# Mutating a minibinder against a ClpX-type ZB domain-containing protein

The target was a ClpX-type ZB domain-containing protein from Pseudomonadota.

Target sequence: MSDEMKYVECCSHGKQQATFVCQHIIQTLRDGQPRGFWSAEPEPGDTRPDSWCSECEDKVTSTGGEWNDESEAFAGVTLLCGACYDRAKEINGLT

Starting binder sequence: GSKRGKFPGEEEILEEYNNFEEEFKRETGAKSISEYLDSEIFEEFLKNASEPVRTYLEFEREFQ

Modelled complex:
């Protein structure tokens, strides 16, 4: 797999690294409520690995330990810019 | 570390985002979509976006 950096446009921060998170982590940015912050095993140099909330971690664990159709649908994976990713990580209490 | 890997389907999501951005810029002449987040034409494009792309862009609109 390529390690090529991918980008999105963030209205507040401009061009930012594209990151992938569960839909629930984005709610933390709206309401300030921590939901946990679990991350995939990072590749070398990857400071923003895919991340998800504790409910998603429970879901993937209960459905076999790997992402499958059911746990993916529950996560509702979406994009998030790198700056917002960092903020979500801070609020969700893993830093 | 976690034993689980990345979410599947990320390449498709990125392609959908890039396609949205390219088409929007082509139709509107915009340099960046962030200038148009409050526009009626952006809302029209958003209606046809895939769910991951729509979710991201709706979030961006809220936090402009």
């Amino acid at each position: 797999m390529s390690d090529e950096m991918k980008y999105v446009e963030c209205c507040s921060h401009g061009k930012q690294q594209a990151t992938f998170v569960c839909q629930h982590i984005i709610q933390t940015l709206r309401d300030g409520q921590p939901r946990g912050f679990w991350s995939a095993e990072p590749e070398p140099g990857d400071t923003r690995p895919d991340s998800w909330c504790s409910e998603c971690e429970d879901k993937v664990t209960s459905t076999g330990g790997e992402w499958n159709d059911e746990s993916e649908a529950f996560a509702g994976v979406t994009l998030l810019c790198g700056a917002c990713y960092d903020r979500a990580k801070e609020i969700n209490g893993l830093t | 570390g976690s034993k689980r890997g990345k979410f599947p389907g990320e390449e498709e999501i990125l392609e959908e985002y890039n396609n949205f951005e390219e088409e929007f810029k082509r139709e509107t002449g915009a340099k960046s979509i962030s200038e148009y987040l409050d526009s009626e034409i952006f809302e029209e494009f958003l209606k046809n976006a895939s769910e991951p792309v729509r979710t991201y862009l709706e979030f961006e609109r809220e936090f402009q």

All structures here were computed models of the target–binder complex, and all outcomes were predicted from them rather than measured.

## p.Pro8Arg + p.Leu14Met

The mutant p.Pro8Arg + p.Leu14Met was predicted to bind better than the starting design and became the running best. In the binder's N-terminal loop, Pro8 had rested against target Trp67 and Glu72. Arg8 instead formed salt bridges with target Asp69 and Glu72 and a hydrogen bond to the Asn68 backbone. In helix 1, Met14 kept leucine's contacts with target Lys6 and Phe20 and also reached Ala18. A positive charge plausibly suited the acidic patch, but neither mutation was tested alone.

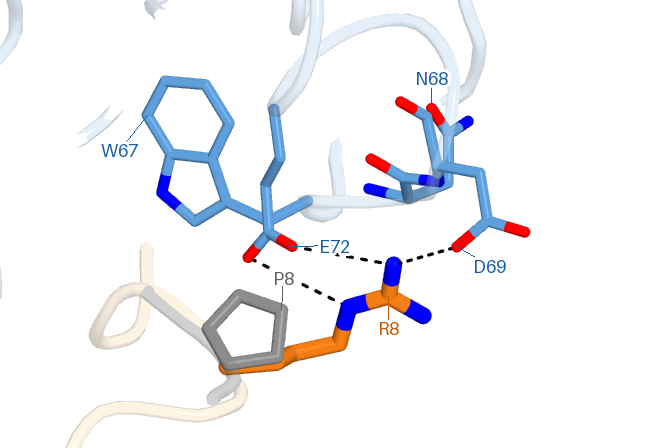
The p.Pro8Arg site with target Trp67, Asn68, Asp69 and Glu72, showing the old side chain in gray, the new one in orange and target residues in blue. These views use one predicted model apiece and draw its polar contacts as dashes; a bond that most other predictions lack is treated as absent in the text.

## p.Glu10Ala

With p.Glu10Ala, predicted binding stayed level with the running best, and the mutation was not kept. Glu10, in binder helix 1, had touched target Phe20 while lying near the similarly charged Asp50. Alanine retained the Phe20 contact and removed the charge, which suggested that any repulsion had cost little.

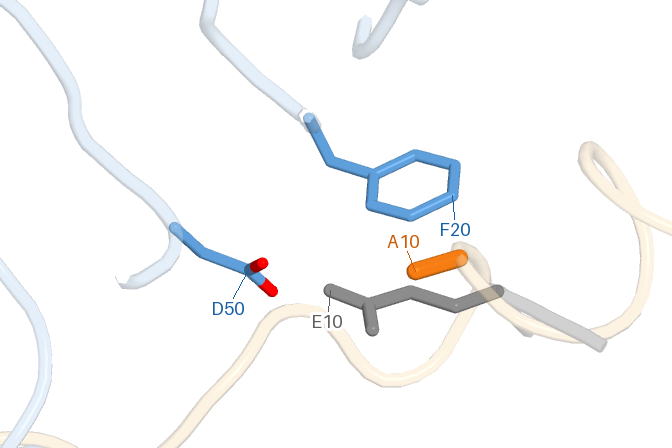
The p.Glu10Ala site beside target Phe20 and Asp50.

## p.Glu60Gln

The p.Glu60Gln mutant scored above the running best and replaced it. Glu60, in binder helix 3, had lain against target Cys10 and hydrogen-bonded to the Cys11 backbone. Glutamine preserved both interactions and also packed against Cys11. A neutral amide can both donate and accept hydrogen bonds and is easier to shield from water than a carboxylate, which may have suited this cysteine-rich stretch.

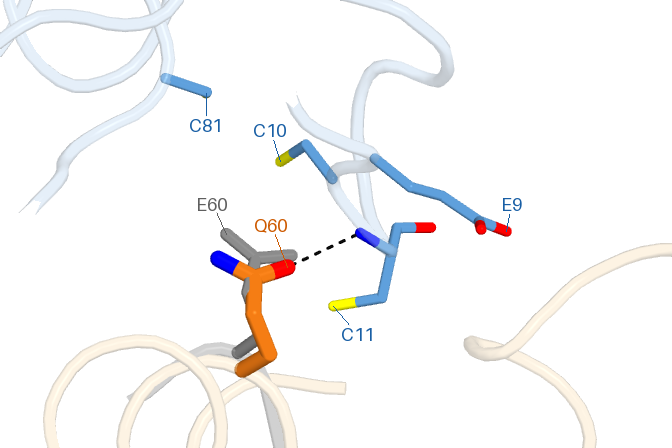
The p.Glu60Gln site with target Glu9, Cys10, Cys11 and Cys81.

## p.Lys3Tyr

By the model, p.Lys3Tyr was about as likely to bind as the running best, so Lys3 stayed. This binder loop residue had made no lasting contact with the target, whereas tyrosine leaned on target Glu41. Laying a ring against that charged residue apparently added little.

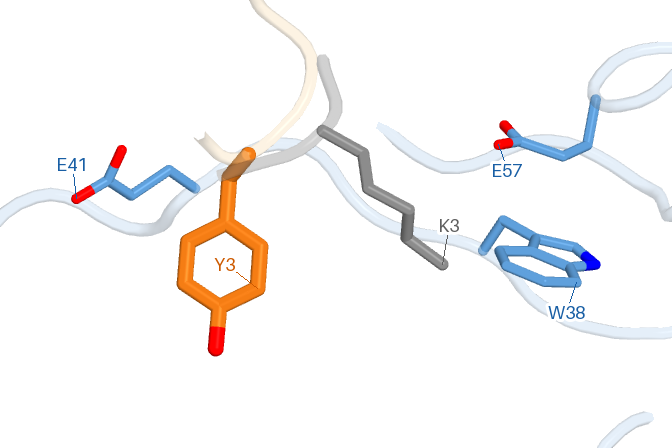
The p.Lys3Tyr site with target Trp38, Glu41 and Glu57.

## p.Glu10Met + p.Met14Leu

The pair p.Glu10Met + p.Met14Leu was predicted to bind worse than the running best and was dropped. In binder helix 1, Met10 removed the charge near target Asp50 and touched Val77 as well as Phe20. The restored Leu14 reached only target Lys6, losing methionine's contacts with Ala18 and Phe20. Poorer packing there might have been responsible, although Leu14 had reached Phe20 in the starting design, so Met10 could also have played a part.

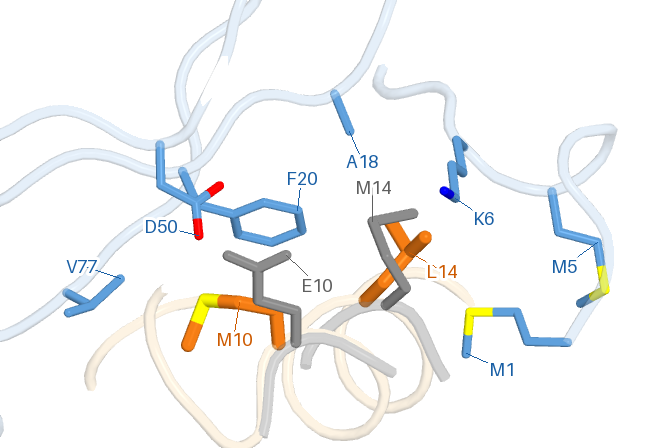
The p.Glu10Met and p.Met14Leu sites with target residues including Lys6, Ala18, Phe20, Asp50 and Val77.

## p.Gly9Ser

The p.Gly9Ser mutant scored about the same as the running best and was set aside. Gly9, in the binder loop, had lacked a steady partner, while serine hydrogen-bonded to target Glu72 through both backbone and side chain. Meanwhile, binder Arg8 lost its hold on target Asn68 and Asp69, so gains and losses may have cancelled.

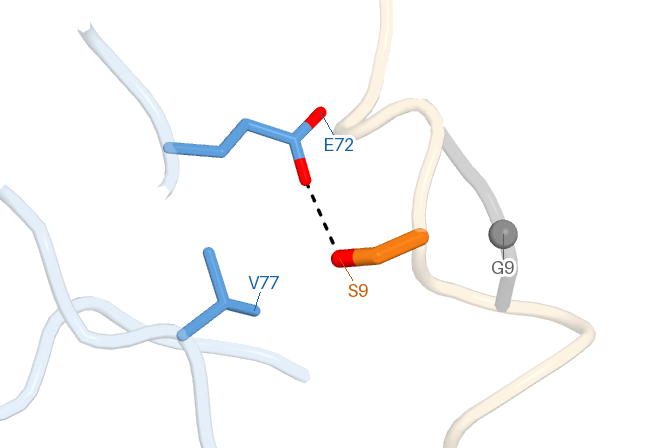
The p.Gly9Ser site near target Glu72 and Val77.

## p.Arg8Pro + p.Tyr56Met

The model made p.Arg8Pro + p.Tyr56Met far less likely to bind than the running best, and both mutations were discarded. Returning to proline removed the binder loop's salt bridges with target Asp69 and Glu72. In helix 3, Tyr56 had covered target Val8, Leu79 and Leu80 and hydrogen-bonded to the Glu9 backbone. Methionine, with neither ring nor hydroxyl, kept only Val8 and Leu79. Binder Ser34 also lost its hydrogen bonds to target Glu9. Disrupting separate parts of the interface probably explained the large drop, but each mutation's share was unknown.

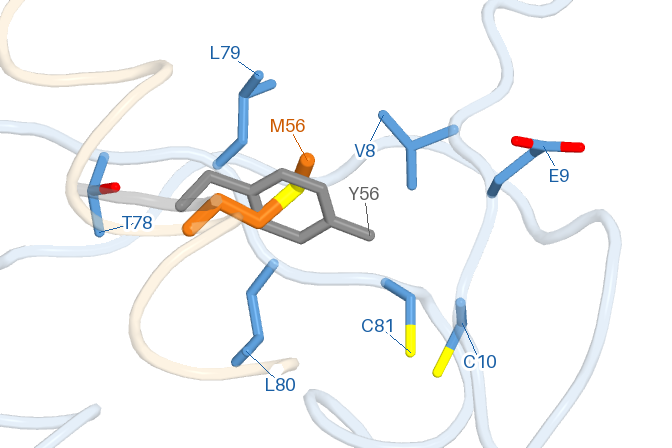
The p.Tyr56Met site with target residues including Val8, Glu9, Leu79 and Leu80.

## p.Asn18Val

The p.Asn18Val mutant scored below the running best and was not carried forward. Asn18, in binder helix 1, had only grazed target Tyr7, and valine found no consistent partner. These contacts did not explain the result. Valine's branched side chain might have fitted poorly into the binder's own helix.

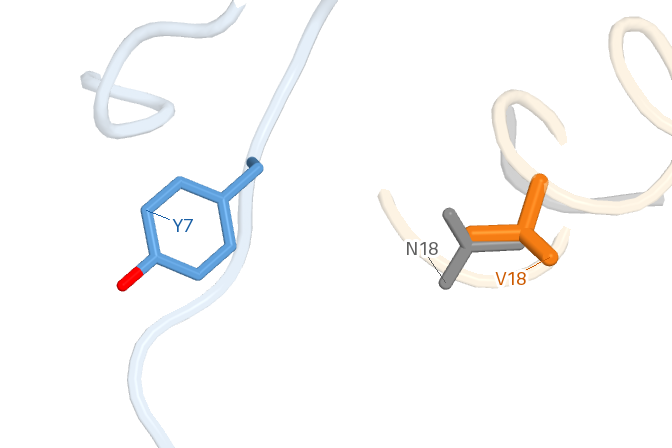
The p.Asn18Val site near target Tyr7.

## p.Glu10Thr

Predicted binding for p.Glu10Thr was on a par with the running best, which kept Glu10. Like alanine, threonine at this helix 1 position still touched target Phe20 and carried no charge near Asp50. Relieving the apparent repulsion again brought no clear benefit.

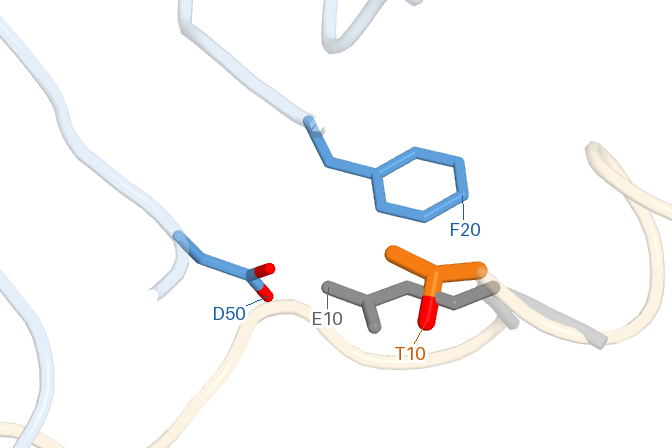
The p.Glu10Thr site beside target Phe20 and Asp50.

## p.Ser2Arg + p.Phe7Lys

The mutant p.Ser2Arg + p.Phe7Lys was predicted to bind far worse than the running best and was rejected. Binder Phe7 had nestled among target Phe20, Val21, Trp52, Trp67 and Val77, with its backbone hydrogen-bonded to Asp50. Lys7 held none of these contacts. The loop also rearranged: whereas Ser2 had only skimmed the target, Arg2 took over binder Arg4's interactions with target Glu41, Trp52 and Thr61. The likeliest reading was that a charged lysine could not fill the hydrophobic pocket, although Arg2 might also have pulled the loop out of place.

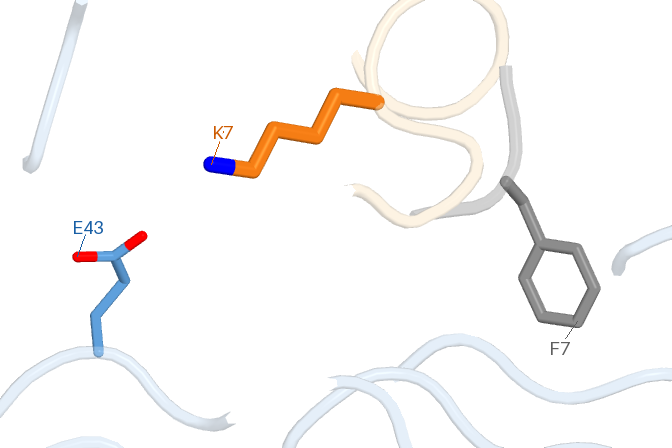
The p.Phe7Lys site with target Glu43, with the old binder superimposed on the new pose.

## p.Ser34Met + p.Phe63Met

By the model, p.Ser34Met + p.Phe63Met was more likely to bind than the running best, and it took that place. Binder loop residue Ser34 had hydrogen-bonded to target Glu9 and touched Cys11. Methionine gave up those bonds and lay along target Glu9, Cys10 and Cys11, while binder Ile33 also lost its backbone bond to Glu9. In helix 3, Phe63 had rested on target Arg30, whereas Met63 only brushed Cys11 and Leu29. Broader nonpolar contact over the cysteines may have outweighed the lost hydrogen bonds, but the two mutations were not separated.

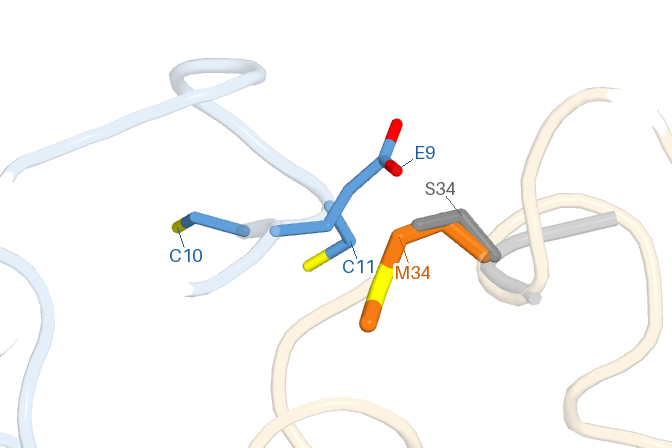
The p.Ser34Met site with target Glu9, Cys10 and Cys11.

## p.Arg4Pro + p.Glu21Leu

The combination p.Arg4Pro + p.Glu21Leu scored level with the running best and was not adopted. In the binder loop, Arg4 had made a salt bridge with target Glu57 and hydrogen bonds with Glu41, Thr61 and Gly65. Proline lost these, but still lay against target Trp52 and Val60 and added Trp67. In helix 1, Leu21 removed a negative charge near target Glu9 without forming a stable contact. Either arginine's polar network mattered less than its extent implied, or the other changes compensated.

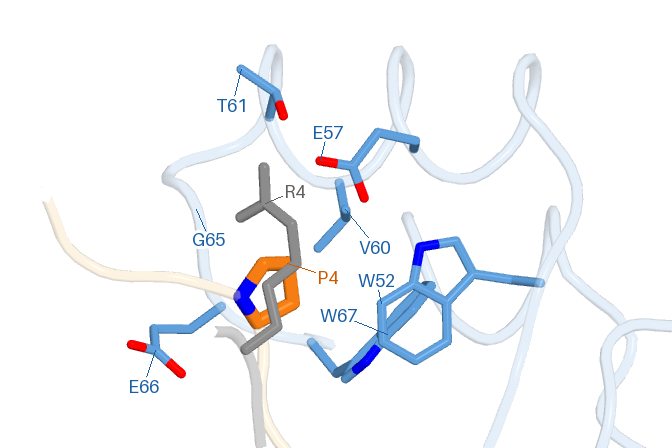
The p.Arg4Pro site with target residues including Trp52, Glu57, Val60, Thr61 and Trp67.

## p.Met14Glu + p.Ser32Lys

The mutant p.Met14Glu + p.Ser32Lys was predicted to bind about as well as the running best, which stayed unchanged. In binder helix 1, Glu14 kept contact with target Lys6 and Phe20 but not Ala18. Loop residue Lys32, like serine before it, hardly reached target Glu9, although binder Lys25 and Ile33 gained interactions with that residue. Methionine at position 14 thus seemed replaceable, at least in this pairing.

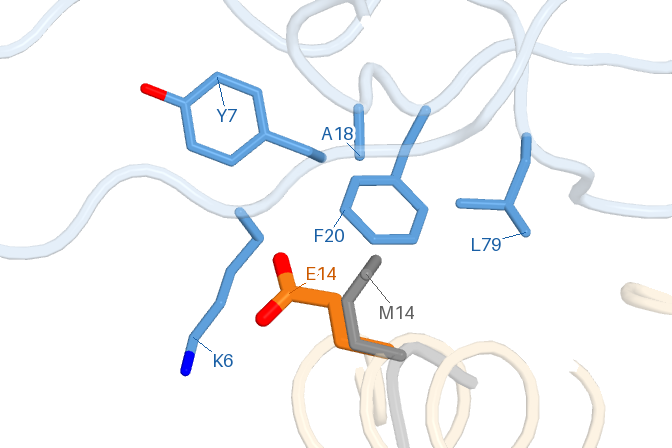
The p.Met14Glu site with target residues including Lys6, Ala18 and Phe20.

## p.Lys6Arg

The p.Lys6Arg mutant roughly tied with the running best and was not retained. Both side chains at this binder loop position rested against target Asp50, so exchanging one long, positive residue for another added no new interaction.

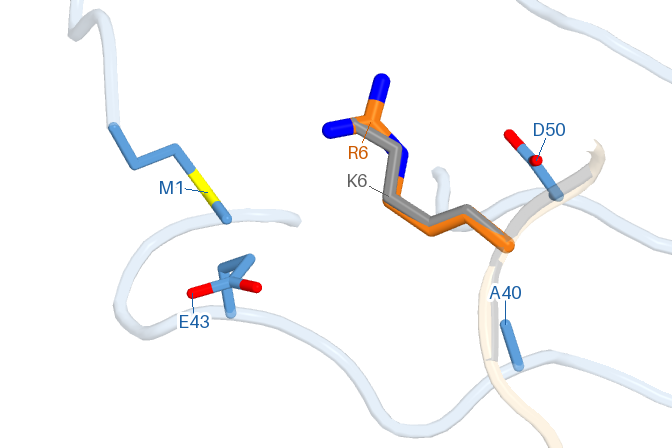
The p.Lys6Arg site with target Met1, Ala40, Glu43 and Asp50.

## p.Glu21Arg

The model rated p.Glu21Arg about as likely to bind as the running best, so Glu21 remained. The charge reversal in binder helix 1 turned a potential repulsion from target Glu9 into a salt bridge, while binder Met14 shifted from target Lys6 to Met5. Water competes with surface salt bridges, which may be why this one made little difference.

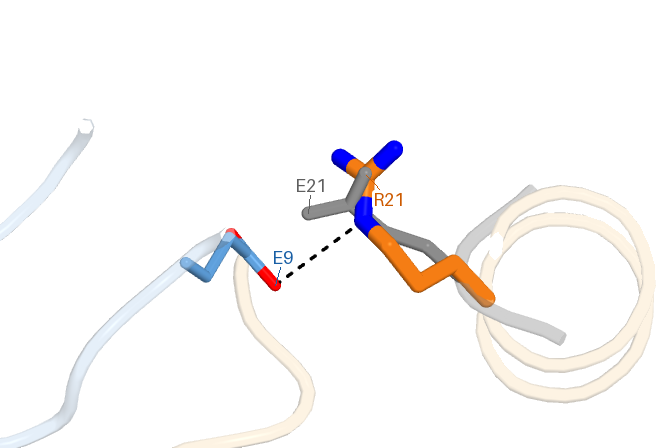
The p.Glu21Arg site beside target Glu9.

## p.Asn19Arg

With p.Asn19Arg, the design scored much like the running best, and the mutation was left out. Neither residue at this position in binder helix 1 engaged the target steadily, consistent with the unchanged prediction.

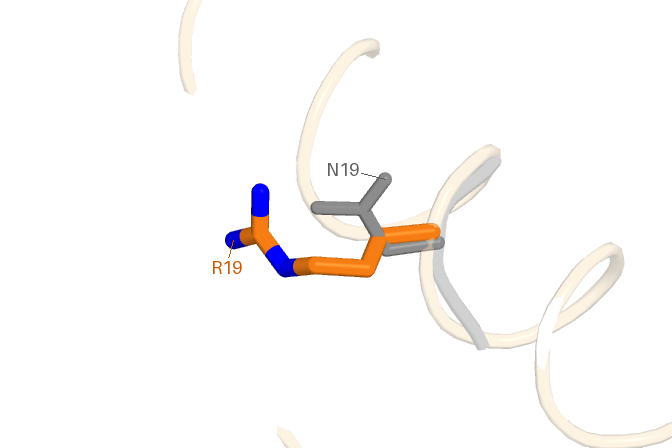
The p.Asn19Arg site, with no target residue near enough to be drawn.

## p.Leu37Lys + p.Glu62Lys

The pair p.Leu37Lys + p.Glu62Lys scored below the running best and was dropped. In the binder's central loop, Lys37 settled against target Cys11, which leucine had scarcely reached. In helix 3, Lys62 replaced glutamate's salt bridge to target Arg30 with a like-charge pairing, and binder Phe59 also lost contact with Arg30. That repulsion was a plausible cause, though a cost from Lys37 could not be excluded.

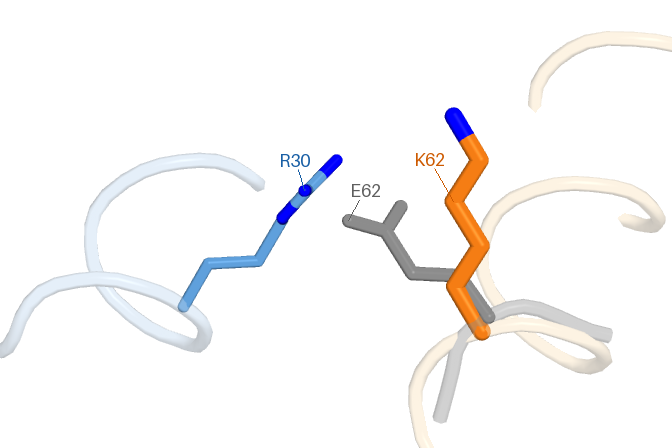
The p.Glu62Lys site beside target Arg30.

## The resulting design

The best design overall carried p.Pro8Arg + p.Leu14Met + p.Ser34Met + p.Glu60Gln + p.Phe63Met. It was predicted to bind far better than the starting design, and its interface was modelled with confidence.

Final binder sequence: GSKRGKFRGEEEIMEEYNNFEEEFKRETGAKSIMEYLDSEIFEEFLKNASEPVRTYLEFQREMQ

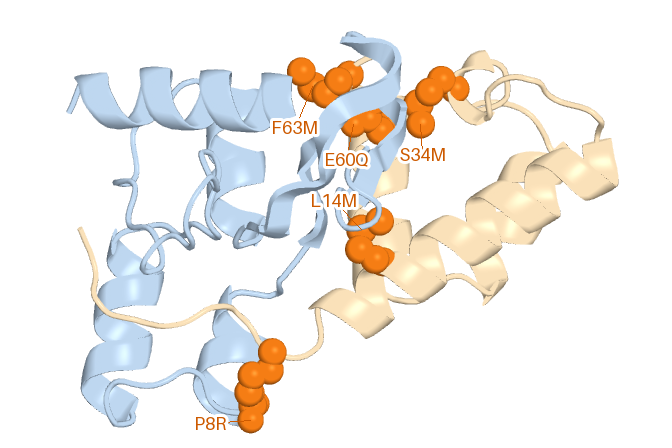
The whole final complex, with the target in pale blue, the binder in pale orange and side chains that differ from the start as orange spheres.

## What the predictions favored

The predictions favored two aromatic anchors on the binder: Phe7 in the pocket lined by target Phe20, Trp52 and Trp67, and Tyr56 across target Val8, Leu79 and Leu80. Both large drops involved losing one of these, each alongside another mutation. Binder Ile13, Tyr17 and Phe59 supplied further hydrophobic contact but were never varied.

Around these anchors, the favored designs matched the target's charges, with positive Arg8 facing target Asp69 and Glu72, and negative Glu62 facing target Arg30. Beside target Cys10 and Cys11, neutral Gln60 was the only improvement traced to a single mutation. Flexible, nonpolar methionines at binder positions 14, 34 and 63 all arrived in favorable pairs, as did Arg8, so their individual value remained uncertain.

The predictions argued against replacing the aromatic anchors, placing a positive charge beside target Arg30, putting valine at binder position 18, or combining Met10 with Leu14. Extra contacts from binder positions 3 and 9, and relief of like-charge pairings at 10 and 21, offered no clear predicted gain.